Client: The target is a transcriptional regulator from the FCB group: MKAIMIIYNQAHTERIEYLMDKLGIKGYTLWENVRGRGSHTGVPHLDTHAWPEINKSLLTIVENDIVDEVLATVSKINSINEEVGIRAFVWNVEKMV

The starting antibody Fv, with heavy (HC) and light (LC) chains each numbered sequentially, is: VH: QVQLKQSDAELVKPGASVKISCKASGYDFDQPLLHWVKQKPEQGLDWIGYINTQRGKTKYNEKFKDKVTLTADKSSSTASMHLNSLTSEDSAVYFCKRFILNKHYWGQGTTLTVSS VL: DILMTQSHKFMSTSVGDRVSITCKASQDIGNDLAWYQQKPGRSPKVLIYSATNRHTGVPDRFTGSGSGTDFTLTISNVQSEDLTDYFCQQDEFPKETFGVGTKLELK

Modelled complex:
């Protein structure tokens, strides 16, 4: 089993929820109103003074074959919209209840 | 096997309402995303919308949002599409389809005929 | 909305031939494309999912290829039962969109 954490701007909410649904991911934990800097790529306009970035963080536990599809989709979203990035993190789950 | 069985063909009058049902078997109905699609003769397929059968969340094609209401009943493993204020433009074959793990499974279709 | 374009509404072929049906997406959809066969009065039958993967029970003469915006369904050794309608569908975005179809006819 793998854990996936996705940190994304709330503008991507519908796209991420659709991804979860089409992959049959029934259970996840969602944190809303997460403050964060959404990119580590060094894009120079990340410091604009518009409205504060409002992020969400999603955690789910999945089988290995689902992980690649999630990462591929996140990469695709990032390639299309470099200003509002998404980060996904994956690690092994050693024990759980 | 995954199966989607739709209700029988309907012949209705303009202005009426109709409910088209889609009963699922061979998979967990809590697996999300049941889609509905319209096909008129010699025309392409129009996506109507989906329902997330686990959470009840719906999304509609703007073209159909005032025509269609999607519901699901977990206890009977049945999704339903309600069409209101029927006109001749609503005459078509309507399909439910399941979209899970990048695979699509289709119902047999329900023919709706709106005749004055 | 993602427009799916099949440039040929009709294609002529012979039994035993190899034919390729094309589909273009109006923007990058990665590999989130399905191919369908539909016979008159029947529901669509899924041939290919995720651009290249054959659905269960689909003969290996059906091959999907492409990614991004340009996709191809190839039918090798065309059989008489293959002379029907084929269309593509994107499932990358919540609003699914479909090609209008290509009818494969006997030459």

Consultant: Every structure and outcome here is a computed prediction, with no experimental check.

Client: What do LC Asp91→Pro and Pro94→Arg do?

Consultant: The mutant ranks lower than the start, which remains the running best. Originally, the LC Asp91 backbone hydrogen-bonds to target Tyr18 and Lys22, and LC Pro94 rests against target Glu14 and Tyr18. The mutant cannot be placed reliably, so its contacts are unknown.

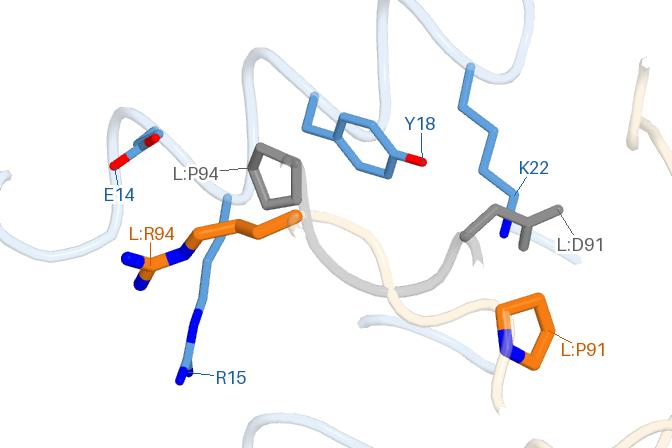
LC Asp91→Pro and Pro94→Arg near target Glu14, Tyr18 and Lys22, with old side chains gray, new ones orange and target residues blue. Here and below, any dashes link polar atoms that lie close in one sampled model; the text goes by what most predictions agree on, which may be fewer bonds.

Client: What about HC Leu101→Arg with LC Gly30→Ala?

Consultant: Predicted affinity rises, and both mutations carry forward. LC Ala30 adds a methyl group against target Lys76, which glycine only grazes. HC Arg101 merely brushes the target, giving up leucine's backbone hydrogen bond to target Lys22 and its contact with Leu23. The added packing may help, but neither mutation is tested alone.

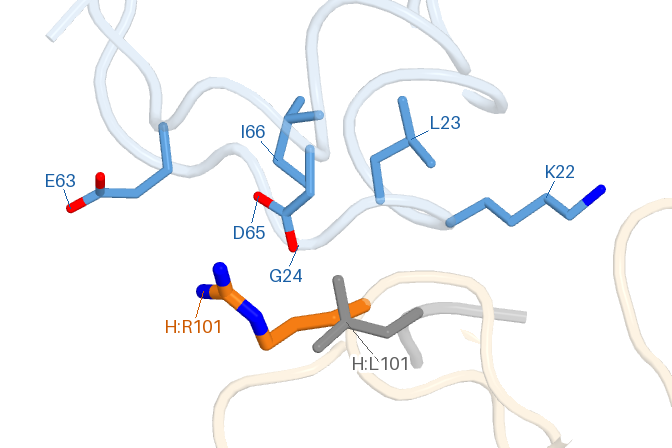
HC Leu101→Arg with target Lys22, Leu23, Gly24 and Asp65.

Client: And HC Asn52→Thr with LC Glu92→Phe?

Consultant: This ranks lower than the running best. HC Thr52 touches target Asp21 without asparagine's hydrogen bond. LC Phe92 trades salt bridges to target Arg15 and Lys76 for hydrophobic contact with Ile77 and Ile80. The antibody also shifts on the target, further blurring the cause.

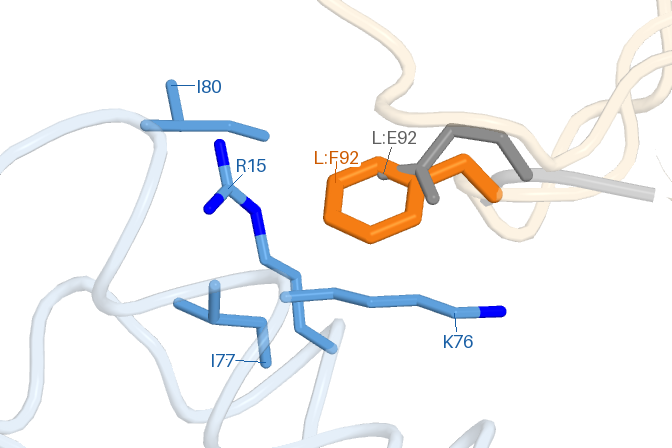
LC Glu92→Phe with target Arg15, Lys76, Ile77 and Ile80.

Client: Suppose LC Glu92→Phe comes with HC Asp30→Thr and Ile100→Leu instead.

Consultant: That mutant ranks higher and becomes the running best. LC Phe92 again forfeits the salt bridges, now lying against target Arg15, Ile77 and Ile80. HC Thr30 hydrogen-bonds to target Lys26, which aspartate simply touches, and HC Leu100 reaches target Leu23, whereas isoleucine has no lasting contact. Covering more hydrophobic surface plausibly helps, though the gain belongs to the three together.

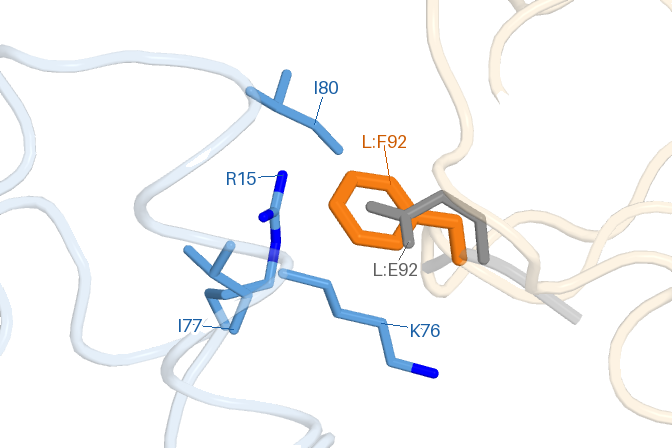
LC Glu92→Phe beside target Arg15, Lys76, Ile77 and Ile80.

Client: How do HC Asn52→His and Lys59→Asn fare?

Consultant: Predicted affinity falls, so neither is kept. HC His52 retains a hydrogen bond to target Asp21, while HC Asn59 replaces lysine's salt bridge and packing at target Glu14 with a hydrogen bond. Losing the charge pair may hurt, as may fitting in the bulkier histidine.

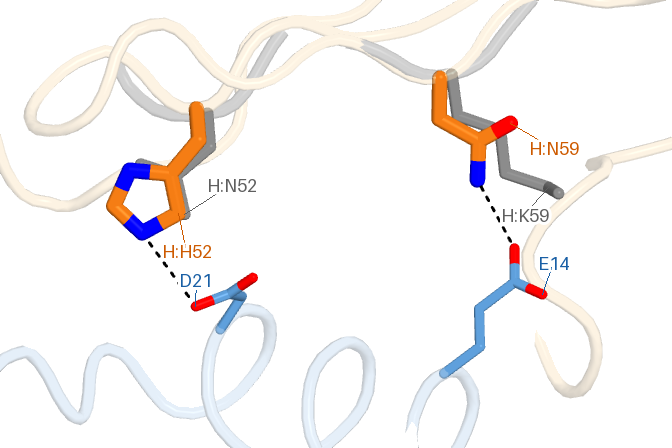
HC Asn52→His and Lys59→Asn with target Glu14 and Asp21.

Client: What happens with HC Gln54→Ser and LC Glu96→Arg?

Consultant: The mutant ranks far lower. Shortening HC Gln54 removes its contact with target Lys26. LC Arg96 hydrogen-bonds to target Tyr18, where glutamate has no stable partner, but LC Phe92 comes away from target Arg15. The charge reversal may unsettle this LC loop.

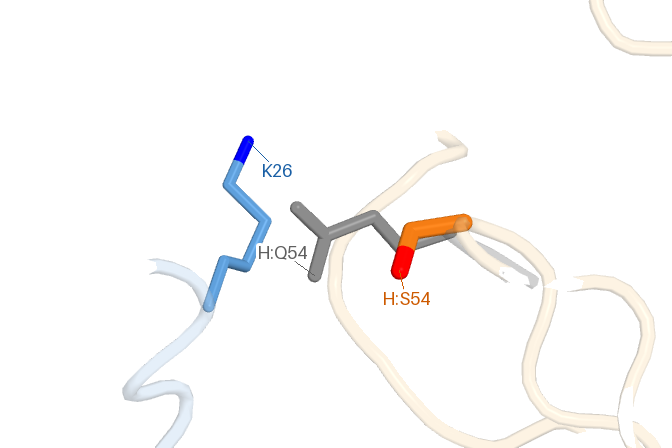
HC Gln54→Ser beside target Lys26.

Client: And HC Phe99→Trp with LC Asp28→Met?

Consultant: These lower the predicted affinity. Each keeps its predecessor's partner: target Lys22 for HC Trp99, and target Ile80 for LC Met28. However, HC Arg101 loses the backbone bond to target Lys22 and the contact with Leu23 that it has in the running best. Perhaps the larger ring crowds its neighbours.

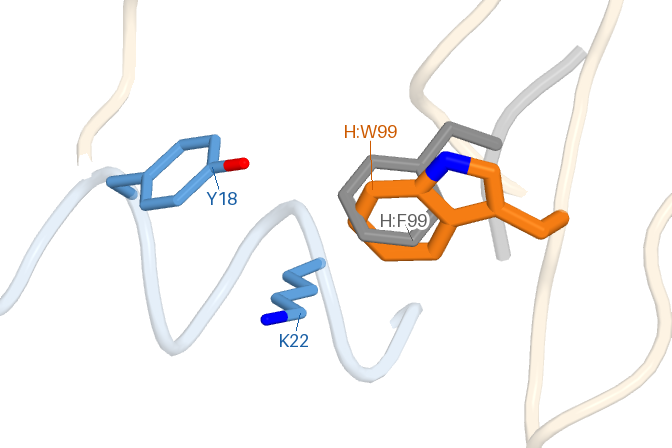
HC Phe99→Trp with target Tyr18 and Lys22.

Client: What of HC Pro32→Gly and Leu33→Met?

Consultant: Predicted affinity rises, making this the running best. HC Gly32 gives up most of proline's contact with target Asp21, while HC Met33 covers target Tyr18, Asp21 and Lys22 as leucine does. HC Gln31 and Gln54 gain hydrogen bonds to the target backbone at Gly24 and Lys26, respectively. A more flexible loop may let them settle there.

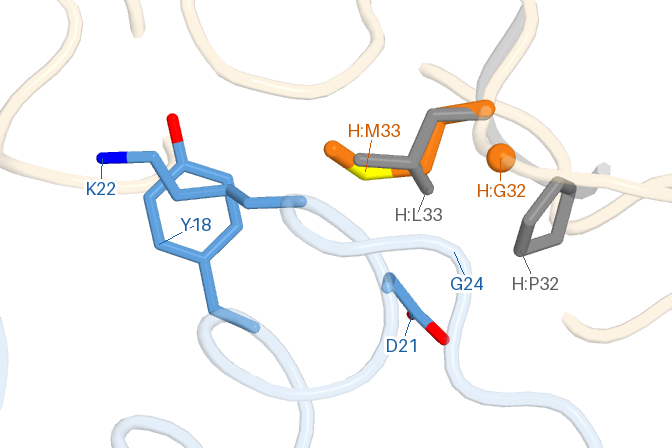
HC Pro32→Gly and Leu33→Met with target Tyr18, Asp21, Lys22 and Gly24.

Client: How about HC Asn52→Thr with His104→Tyr?

Consultant: It ranks far below the running best. HC Thr52 loses the hydrogen bond to target Asp21, and HC Gln54 and Arg101 lose theirs to the target backbone. HC position 104 makes no persistent target contact with either side chain, so any effect from it is probably indirect.

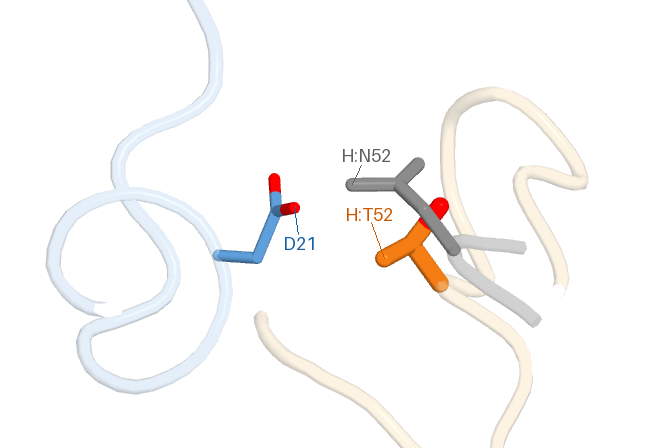
HC Asn52→Thr beside target Asp21.

Client: What do HC Gln31→Ala and LC Pro94→Ser give?

Consultant: The ranking is essentially unchanged, and the running best stays. HC Ala31 loses glutamine's hydrogen bond to target Gly24 and only skims Lys26, while LC Ser94 meets target Tyr18 as proline does. That bond seems dispensable, or is offset by new contacts such as HC Phe99 against target Tyr18.

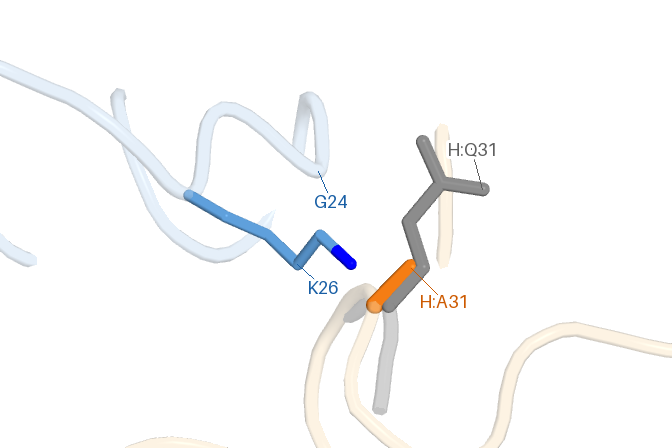
HC Gln31→Ala with target Gly24 and Lys26.

Client: And HC Gln54→Ser with LC Ile29→Val and Pro94→Ser?

Consultant: Predicted affinity holds about level, and none is adopted. HC Ser54 touches target Lys26 without the backbone hydrogen bond, LC Ser94 stays against target Tyr18, and LC position 29 has no regular partner either way. Since HC Ser54 is tolerated here, LC Arg96 looks the likelier cause of their earlier joint drop, though the background differs.

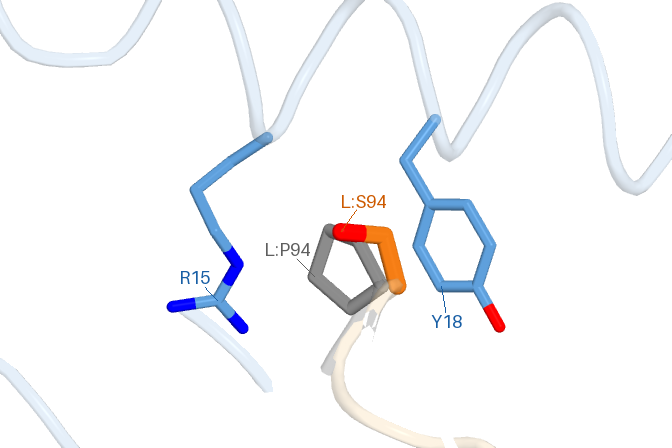
LC Pro94→Ser with target Arg15 and Tyr18.

Client: What if LC Pro94→Ser joins HC Asn52→Thr and His104→Tyr?

Consultant: Predicted affinity falls sharply, as with the HC pair alone. The same hydrogen bonds to target Asp21, Lys22 and Lys26 disappear, and LC Ser94, still against target Tyr18, offers no rescue. HC Thr52 recurs in losing mutants, which suggests that asparagine matters there without isolating it.

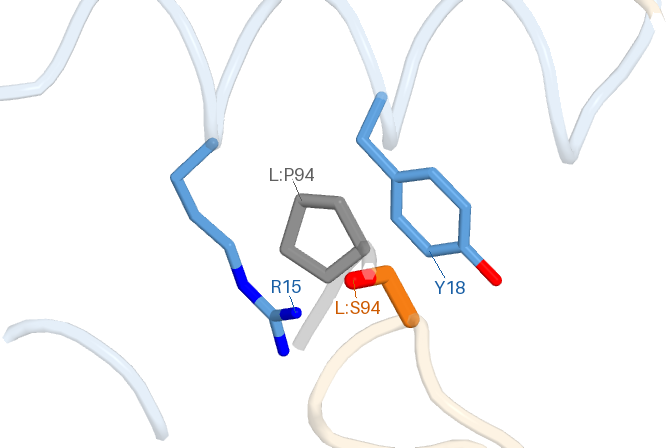
LC Pro94→Ser near target Arg15 and Tyr18.

Client: Where do LC Asp32→Asn and Phe92→Leu land?

Consultant: They rank lower. LC Asp32 forms salt bridges with target Lys22 and Lys76, whereas neutral asparagine keeps just a hydrogen bond to Lys22. LC Leu92 loses phenylalanine's hold on target Arg15, Ile77 and Ile80. Both the missing charge and the missing ring could contribute.

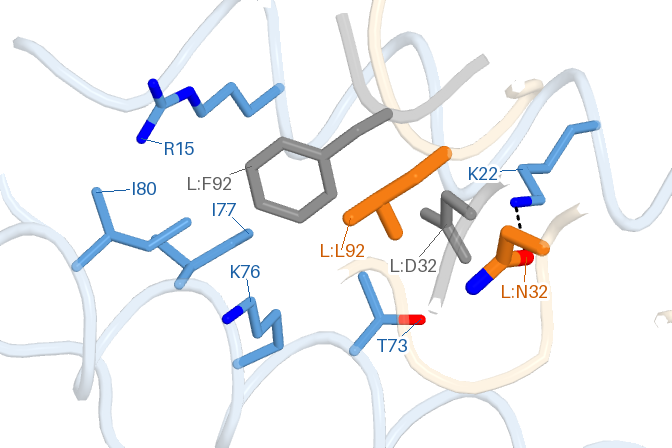
LC Asp32→Asn and Phe92→Leu with target Arg15, Lys22, Lys76, Ile77 and Ile80.

Client: What about HC Met33→Leu and Gln54→Tyr?

Consultant: This roughly ties with the running best and is not kept. HC Leu33 retains target Tyr18 and Asp21 but not Lys22, and HC Tyr54 leans on target Lys26 without glutamine's hydrogen bond. Methionine thus seems nonessential, hinting that HC Gly32 matters more in their joint gain, unless tyrosine compensates here.

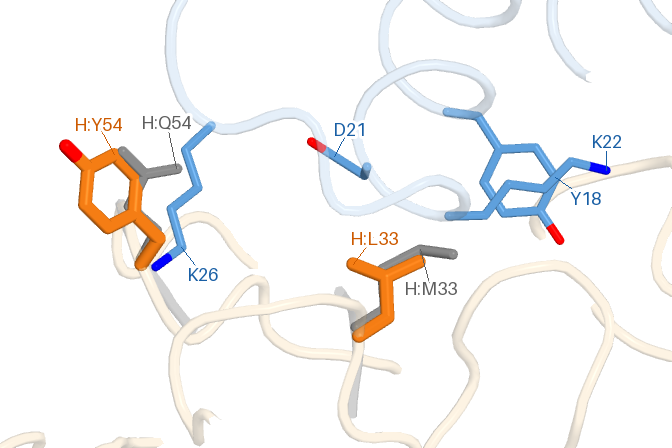
HC Met33→Leu and Gln54→Tyr with target Tyr18, Asp21, Lys22 and Lys26.

Client: And HC Arg101→Asn with LC Phe92→Val?

Consultant: Modelled affinity falls steeply. In the running best, HC Arg101 now forms salt bridges with target Asp65 and Glu69, lies along Leu23 and Ile66, and bonds backbone to backbone with Lys22. LC Phe92 covers target Arg15, Ile77 and Ile80. Neither replacement holds a contact, probably because both are too short.

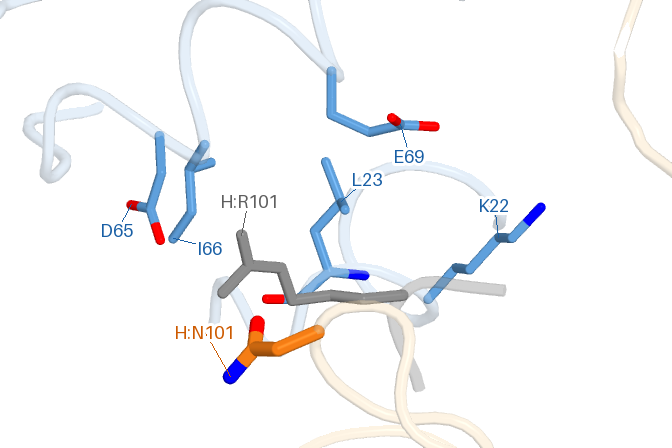
HC Arg101→Asn with target Lys22, Leu23, Asp65, Ile66 and Glu69.

Client: How do HC Arg55→Leu and Arg101→Leu do with LC Asp91→Ile?

Consultant: The mutant ranks lower. HC Leu101 keeps only target Ile66 and cannot pair with the nearby acids, a plausible reason for the loss. LC Ile91 preserves the bonds to target Tyr18 and Lys22, which use its backbone. HC position 55 has no settled contact before or after.

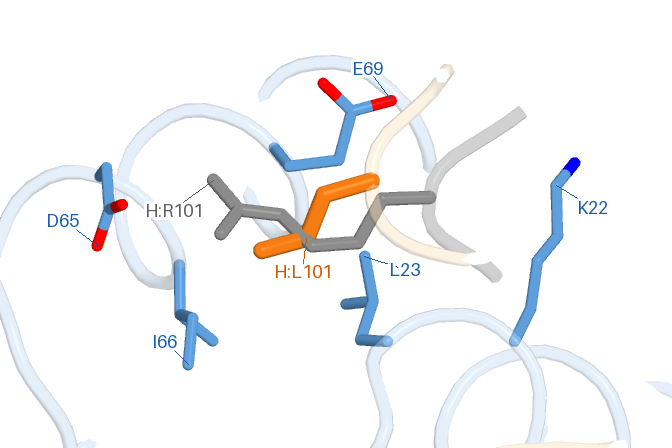
HC Arg101→Leu with target Lys22, Leu23, Asp65, Ile66 and Glu69.

Client: What follows from HC Thr30→Arg, Lys57→Ser and Arg101→Tyr?

Consultant: There is a large fall in predicted affinity. HC Arg30 loses threonine's hydrogen bond to target Lys26, possibly through like-charge repulsion, and HC Ser57 loses the salt bridge to target Glu17. HC Tyr101 makes backbone bonds with target Asp21 and Lys22 and touches Gly24, but lacks arginine's salt bridges. Several charge pairs vanish together, so none can be singled out.

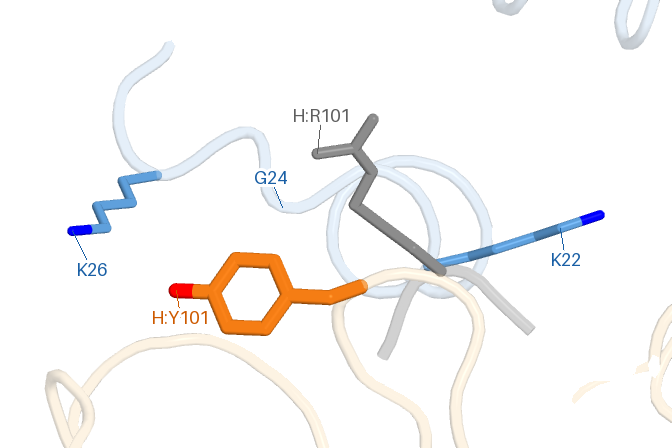
HC Arg101→Tyr with target Lys22, Gly24 and Lys26, the old binder overlaid on the new pose.

Client: And HC Leu100→Ser with LC Phe93→Trp?

Consultant: It ranks below the running best. HC Ser100 scarcely reaches target Leu23, where leucine sits snugly, and HC Arg101 loses that contact too. LC Trp93 spreads over target Glu14, Arg15 and Tyr18 but drops phenylalanine's backbone bond to Tyr18. The broader ring apparently does not make up for these losses.

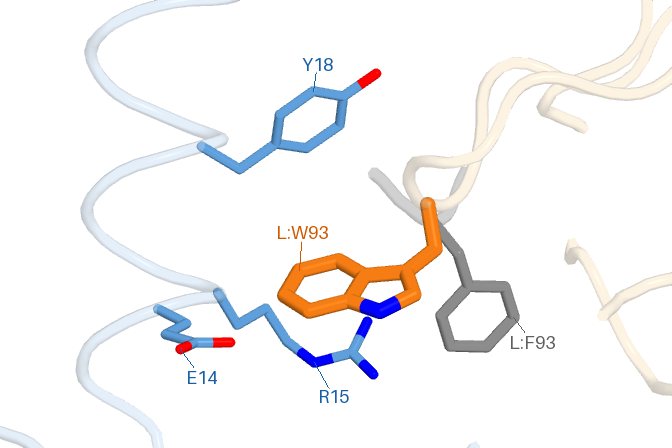
LC Phe93→Trp with target Glu14, Arg15 and Tyr18.

Client: Which design is best overall?

Consultant: The one carrying HC Asp30→Thr, Pro32→Gly, Leu33→Met, Ile100→Leu and Leu101→Arg, plus LC Gly30→Ala and Glu92→Phe. It ranks far higher than the start, with moderate confidence in its predicted interface.

Its sequence is: VH: QVQLKQSDAELVKPGASVKISCKASGYDFTQGMLHWVKQKPEQGLDWIGYINTQRGKTKYNEKFKDKVTLTADKSSSTASMHLNSLTSEDSAVYFCKRFLRNKHYWGQGTTLTVSS VL: DILMTQSHKFMSTSVGDRVSITCKASQDIANDLAWYQQKPGRSPKVLIYSATNRHTGVPDRFTGSGSGTDFTLTISNVQSEDLTDYFCQQDFFPKETFGVGTKLELK

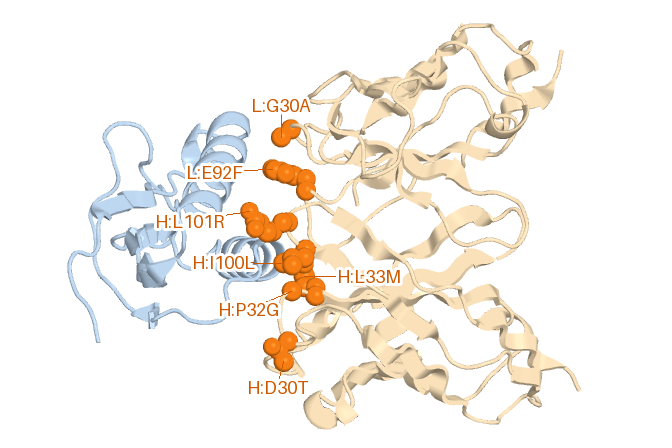
The whole final complex, with the target pale blue, the binder pale orange and side chains that differ from the start as orange spheres.

Client: So what does this target want from a binder?

Consultant: The predictions favor hydrophobic cover flanked by matched charges, though grouped mutations make each preference an inference. For cover, they favor an aromatic LC Phe92 over target Ile77 and Ile80, HC Leu100 against target Leu23, and methionine or leucine at HC 33 beside target Tyr18.

Among polar partners, they favor a long, positive HC Arg101 for target Asp65 and Glu69, HC Lys57 and Lys59 for target Glu17 and Glu14, an acidic LC Asp32 for target Lys22 and Lys76, and HC Asn52 hydrogen-bonded to target Asp21. HC 31 and 54 and LC 94 appear to accept some substitutions.

They disfavor mutants that remove those charge pairs, shrink LC Phe92 or HC Leu100, enlarge HC Phe99, put threonine at HC 52, or introduce arginine at HC 30 or LC 96.